The target is an antibiotic biosynthesis monooxygenase from Pseudomonadota.

Target sequence: MIAVIATITLREHSRDAFLQRMKQLVPLVLEEEGCIEYGPYIDIDAPAGKFDQDANSVIMIERWESEAHLQAHSVAAHMQAYRQDVACWVVSVSLRVLEQA

Starting antibody Fv, with the heavy chain (HC) and light chain (LC) each numbered sequentially: VH: EVQLVESGGGLVQPGGSLRLSCVASGLTFDDDTASWVRQAPGKGLEWVSAIFGPIDVRYYSDSVKGRFTISRDSSMNTLYLQMDSLRVEDTAVYFCARDDNDSPLAFLFFDFGFAYWGQGTLVTVSS VL: QSVVTQPPSVSAAPGQKVTISCSGGSFNIASGRVSWYQQLPGTAPKLLIYDNSKRPSGIPDRFSGSKSGTSATLDITGLQTGDEADYYCGTVDHWFLIAVFGGGTKLTVL

Predicted structure:
Amino acid sequence: MIAVIATITLREHSRDAFLQRMKQLVPLVLEEEGCIEYGPYIDIDAPAGKFDQDANSVIMIERWESEAHLQAHSVAAHMQAYRQDVACWVVSVSLRVLEQA
Amino acid sequence: EVQLVESGGGLVQPGGSLRLSCVASGLTFDDDTASWVRQAPGKGLEWVSAIFGPIDVRYYSDSVKGRFTISRDSSMNTLYLQMDSLRVEDTAVYFCARDDNDSPLAFLFFDFGFAYWGQGTLVTVSS
Amino acid sequence: QSVVTQPPSVSAAPGQKVTISCSGGSFNIASGRVSWYQQLPGTAPKLLIYDNSKRPSGIPDRFSGSKSGTSATLDITGLQTGDEADYYCGTVDHWFLIAVFGGGTKLTVL
């Protein structure tokens, strides 16, 4: 079982459009073989300084049955379409691929 | 000694098809990655396609996506490139190349260092 | 559109040093690992450098690679007439998951 944390940094004022596009992607990913969990998260609304927050970030939280399933996910047609569609909004991505301790 | 030998090149008309083969020998073959790289006459190197094992995940350049299909037969130690709907701009020497991965995670976000190359096979697309 | 670029040619005398650059962007050179290839006339490419700076067995240490930000370099010292070749950098675009080569640099040893 593999966990994935992807921190996506977006251009200013792009997050709502990005999240709208994600609504189309997420159901397709959840139908993939070996997908256990897949979805975007944003920071909760909290008083300034209480928690780290970034209005231009989306964090993907994912779980996959195996590395092979994650690799097949990376080349799926809906993932290729998604990357084309959101490229103009994305500044950077930080990716962590994790095993249970 | 590792050796890669390409075959199947030749002259073909636009819109035609051709299948390239690459046989590996000599032999302790321990990587999961194989690629096709092409070079048009007088031009630079262009990556075409890669296949990553053990589940045979396939990647394509935009210039060939939908027209070319990479595959392999691990029992025969052979890599294939099926080329359909050929165009004049597909004219090139096609090289088989093999990566020597040094990281288990490279196959997810592959980084390549092609340690082994064949000598190439020429494909000419003209009427 | 991330394009990986190299100077079209460089030249130097035997015994001297040459530096070949490879320039790209945040999703290719900066995020990925850079490899370098030598192609002698009429031959297949040969791997010189992988993982930004590592040499395969059999490559002399007068070939060295480095990367900083969105740029990578290949340094060749003690130039020999047999080094006359085309040199390519290679990397991966980690957003689109495609591999790219630079346009190549022709080295002339005068």

All structures and effects here are computed rather than measured, and real binding may differ.

How does HC L108E change binding? This CDR-H3 leucine rests against the target's L70 and Q71.

Prediction: It erodes binding severely. The model cannot place the mutant on the target with confidence, probably because a charged carboxylate is a poor substitute for leucine on a partly greasy surface. The starting design remains the template, the best so far.

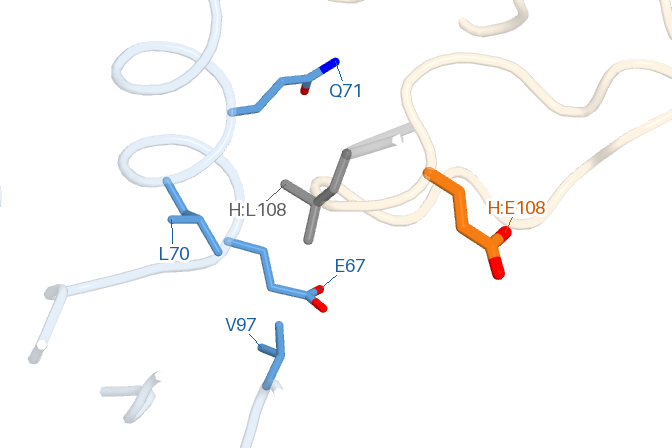
HC L108E near target E67, L70, Q71 and V97, with the old side chain in gray, the new one in orange and target residues in blue. In every panel, a dashed line is a polar contact in that particular model; the text goes by what most predictions agree on, which may be fewer bonds.

Should we expect HC F107L to leave binding intact, or change it? The phenylalanine, also in CDR-H3, touches target E67 and Q71, and its backbone hydrogen-bonds to Q71.

Prediction: It leaves binding about the same. The backbone bond survives, while the ring's contacts and HC L108's contact with Q71 disappear. The ring seems dispensable, but the replacement offers no gain and is not kept.

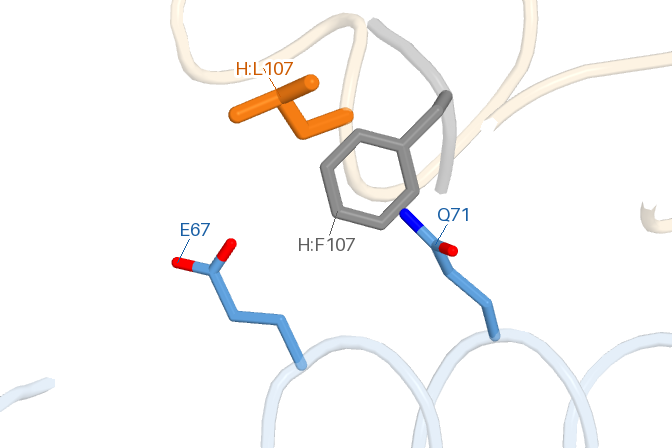
HC F107L beside target E67 and Q71.

Does LC A99G push affinity up or down? This CDR-L3 alanine has no lasting contact with the target.

Prediction: Up. Glycine makes no steady contact either, but LC F96 now reaches target A87, while HC F107 lets go of Q71. Removing the methyl group may let the loops settle differently, though the contacts alone do not explain the gain. This mutant becomes the template.

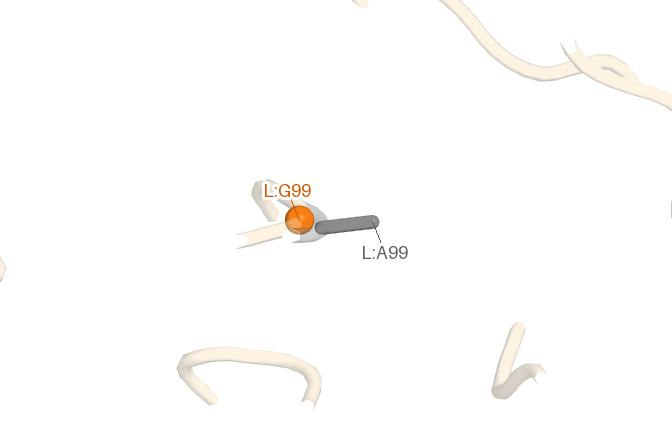
LC A99G, with no target residue near enough to show.

What is the outcome of HC V57W? The CDR-H2 valine sits against Q71 and V75 on a target helix.

Prediction: Greatly impaired binding. Tryptophan keeps both contacts, adds A72 and hydrogen-bonds to Q71, and HC F107 gains contacts with E67 and V97. Across the interface, however, LC S26 loses its hydrogen bond to the backbone of target V91. The bulky ring may shift the whole binder, so added local contacts need not mean a better fit.

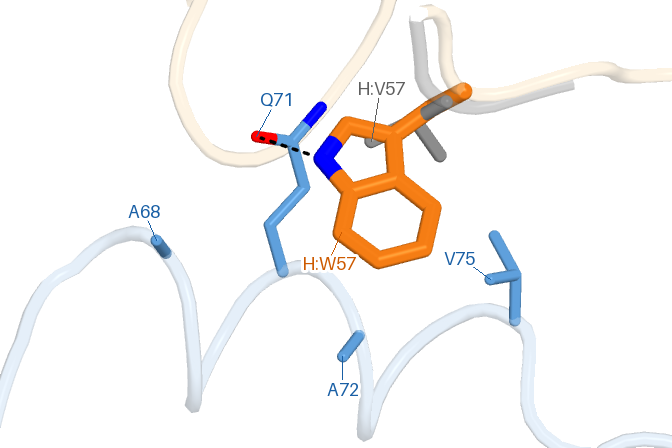
HC V57W among target A68, Q71, A72 and V75.

Does LC L97E tend to improve or spoil binding? This CDR-L3 leucine lies against target S74 and R83.

Prediction: It spoils it badly, leaving no reliable bound arrangement. Glutamate might look like a partner for R83, but the leucine probably supplies nonpolar contact that a charge cannot replace. The template stays.

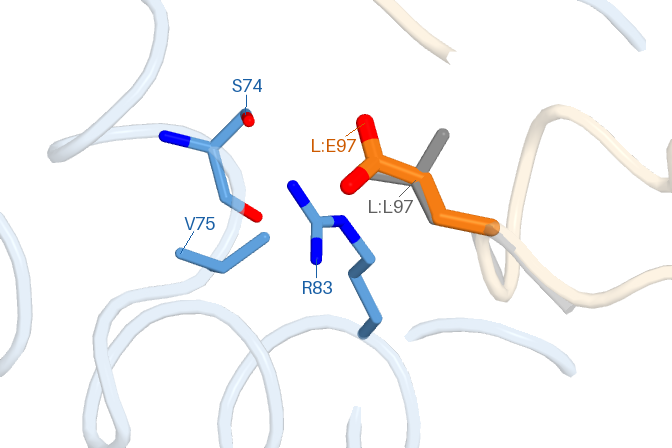
LC L97E near target S74, V75 and R83.

What does HC Y59E do to binding? In the template, this CDR-H2 tyrosine leans on target V75.

Prediction: It erodes binding sharply, and the model no longer settles on a trustworthy complex. The likely cost is trading a ring that covers a hydrophobic valine for a charged group that prefers water.

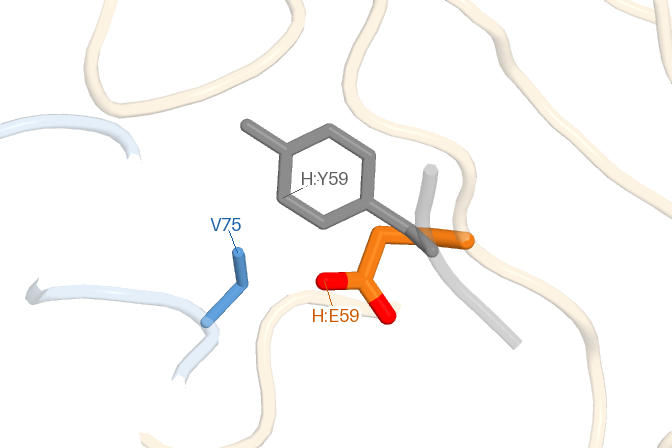
HC Y59E next to target V75.

Will HC L108S preserve binding or alter it? In the current template, the leucine touches target E67, Q71 and V97, and its backbone hydrogen-bonds to Q71.

Prediction: It alters it for the worse. Serine holds no steady contact with the target. Since serine is uncharged, the loss suggests that leucine's nonpolar bulk matters in itself.

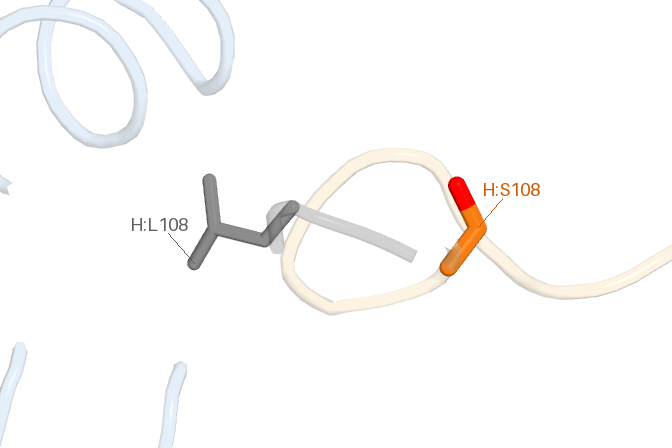
HC L108S, with the old binder overlaid on the new pose and no target residue close enough to draw.

Which way does HC Y59W move affinity? Here tryptophan replaces the tyrosine that contacts target V75.

Prediction: Down. The larger ring only grazes Q71 and V75. HC F107 regains its backbone bond to Q71, but HC I55 loses A68 and HC L108 loses its side-chain contact with Q71. Taken with Y59E, this suggests that the site suits tyrosine's size and shape, and that not just any aromatic will do.

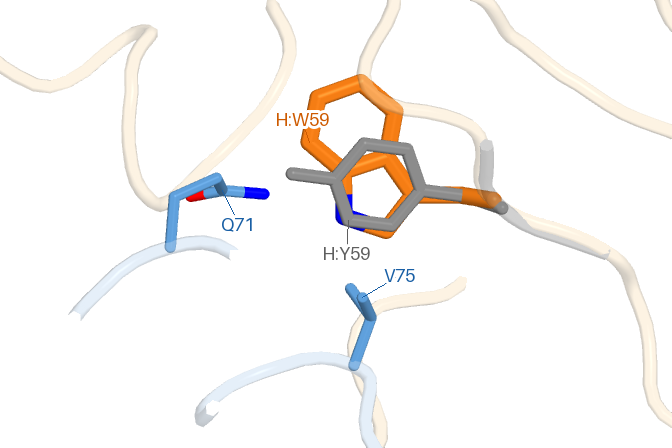
HC Y59W beside target Q71 and V75.

How does binding fare with HC L108K? Lysine takes the place of the leucine that meets target E67, Q71 and V97.

Prediction: It is heavily impaired. Lysine merely brushes Q71 and forms no salt bridge with E67, and a new contact between HC F107 and target L70 does not compensate. With glutamate, serine and lysine all losing ground, this position appears to need a hydrophobic side chain.

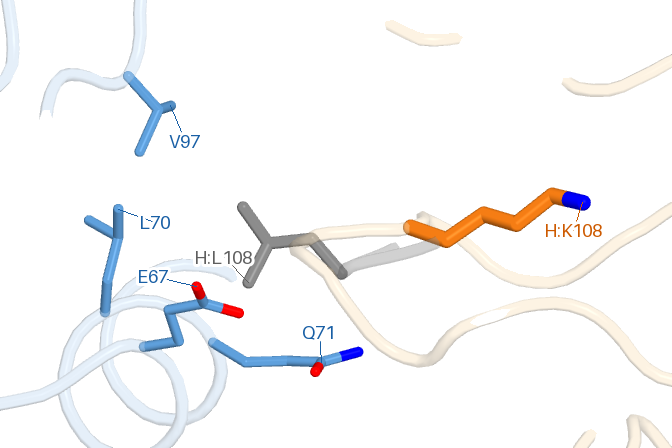
HC L108K near target E67, L70, Q71 and V97.

Is LC F96W likely to help or harm binding? The CDR-L3 phenylalanine touches target Q84 and A87.

Prediction: It helps. Tryptophan keeps both contacts and adds R83, although framework residue HC K65 loses its hydrogen bond to target Q80. The broader ring plausibly covers more of this helical surface. The mutant, carrying LC A99G/F96W, becomes the template.

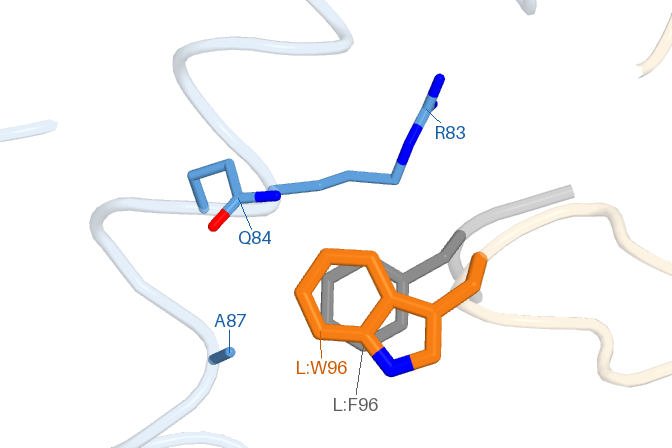
LC F96W against target R83, Q84 and A87.

How does HC I55T affect binding? This CDR-H2 isoleucine rests on target A68.

Prediction: It erodes binding. Threonine still meets A68, and also touches and hydrogen-bonds to Q71. HC Y59 and the backbone of HC A106 bond to Q71 too, while HC L108 loses its backbone bond there. The new polar contacts apparently do not repay the loss of that bond and of isoleucine's nonpolar bulk.

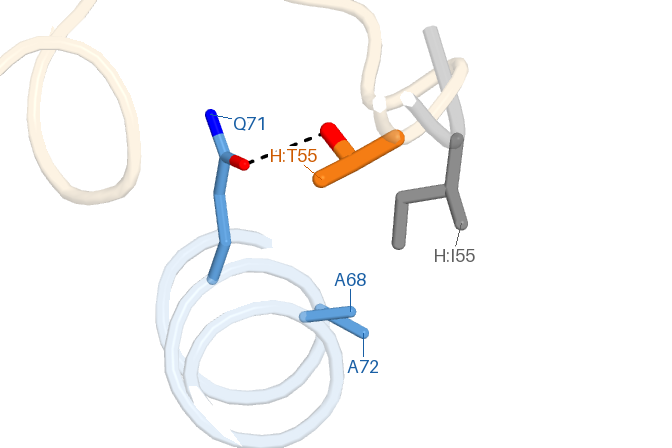
HC I55T near target A68, Q71 and A72.

Should we expect binding to hold steady or change with HC F110G? This CDR-H3 phenylalanine makes no persistent target contact.

Prediction: It changes for the worse. Glycine also stays off the target, but the loop's contacts rearrange: HC L105 meets E67 and L70, and the backbone bond to Q71 passes from HC L108 to HC P104. The phenylalanine may support the loop's shape from behind the interface.

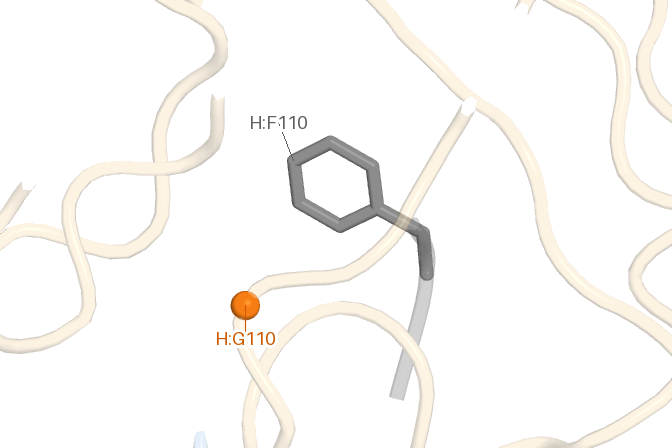
HC F110G, with the old binder overlaid on the new pose and no target residue in drawing range.

Does LC S26R raise or lower affinity? The CDR-L1 serine hydrogen-bonds to the backbone of V91 in a target strand.

Prediction: It lowers it greatly. Arginine touches V91 and bonds to the backbones of A87 and V90, but it comes close to target R11, and its neighbor LC F27 loses V91 and S92. Repulsion between the positive charges and the displaced ring probably both contribute.

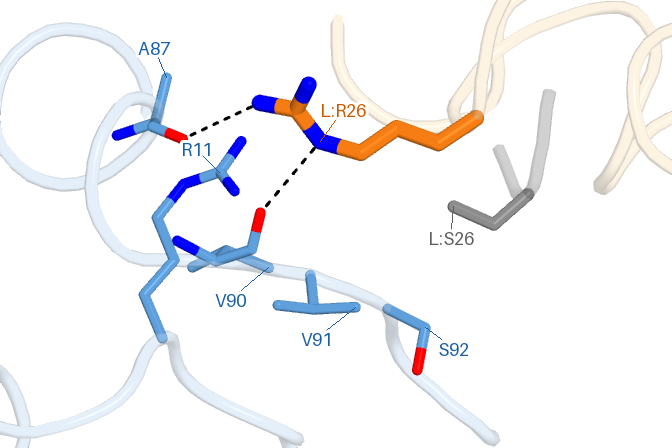
LC S26R among target R11, A87, V90, V91 and S92.

What becomes of binding with HC I55V? Valine trims one carbon from the isoleucine that contacts target A68.

Prediction: Impaired binding. The A68 contact remains, but HC L108 again loses its backbone bond to Q71. Valine and threonine are both shorter than isoleucine, so its full length may help position the binder along this helix.

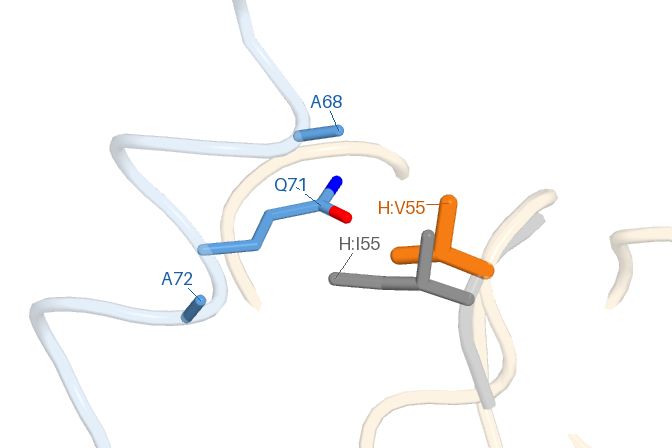
HC I55V near target A68, Q71 and A72.

Does HC F52Y tend to strengthen or weaken binding? This CDR-H2 phenylalanine only skims target Q71.

Prediction: It weakens it. Tyrosine makes fuller contact with Q71, yet the backbone bond from HC L108 to that residue disappears. The added hydroxyl may crowd a glutamine that was already well engaged.

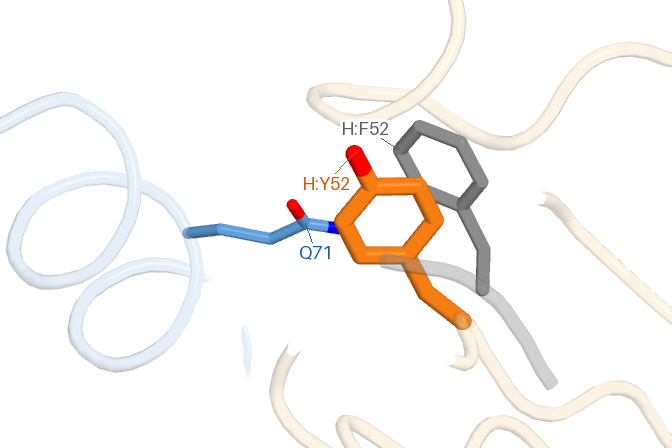
HC F52Y next to target Q71.

What does LC F27K mean for binding? The CDR-L1 phenylalanine lies across V91, S92 and V93 of the target strand.

Prediction: It erodes binding. Lysine instead touches V90 and hydrogen-bonds to the backbones of A87 and V90, while HC F109 gains a contact with L95. A flexible, charged chain seems a poor exchange for a ring covering the strand, and the template stays.

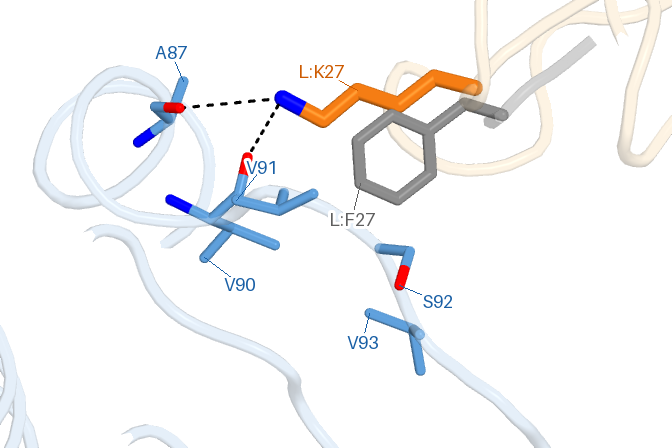
LC F27K near target A87, V90, V91, S92 and V93.

The best design overall is LC F96W/A99G with the HC unchanged. It is predicted to bind far better than the starting design, with a confidently modelled interface.

Final sequence: VH: EVQLVESGGGLVQPGGSLRLSCVASGLTFDDDTASWVRQAPGKGLEWVSAIFGPIDVRYYSDSVKGRFTISRDSSMNTLYLQMDSLRVEDTAVYFCARDDNDSPLAFLFFDFGFAYWGQGTLVTVSS VL: QSVVTQPPSVSAAPGQKVTISCSGGSFNIASGRVSWYQQLPGTAPKLLIYDNSKRPSGIPDRFSGSKSGTSATLDITGLQTGDEADYYCGTVDHWWLIGVFGGGTKLTVL

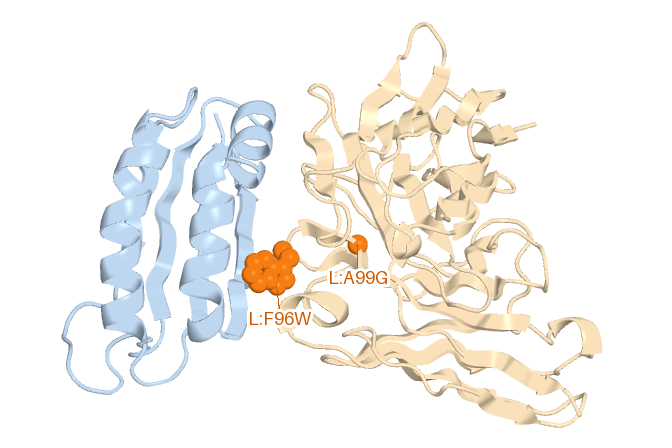
The final complex, with the target in pale blue, the binder in pale orange and the side chains that differ from the start as orange spheres.

The predictions favor a binder that covers this target's helices and strands with well-fitted nonpolar and aromatic side chains. On the HC, that means isoleucine at 55 against target A68, a compact valine at 57 against Q71 and V75, and tyrosine at 59 against V75. Leucine at 108 meets E67, L70 and V97, and its backbone bond to Q71 is lost in several weaker mutants. HC F109, never varied, covers L70 and S74.

On the LC, the predictions favor tryptophan at 96 over target R83, Q84 and A87, leucine at 97 against S74 and R83, and glycine at 99, whose benefit seems indirect. A small serine at 26 bonds to the V91 backbone, and phenylalanine at 27 covers V91 to V93. LC W95, also never varied, spans Y82, R83, V86, V90 and V93.

The predictions argue against charges at HC 59, HC 108, LC 27 and LC 97, and against arginine at LC 26 near target R11. They also disfavor tryptophan at HC 57 or 59, an added hydroxyl at HC 52, and shrinking HC I55, L108 or F110. Extra hydrogen bonds do not raise predicted affinity when they come at the expense of the existing fit.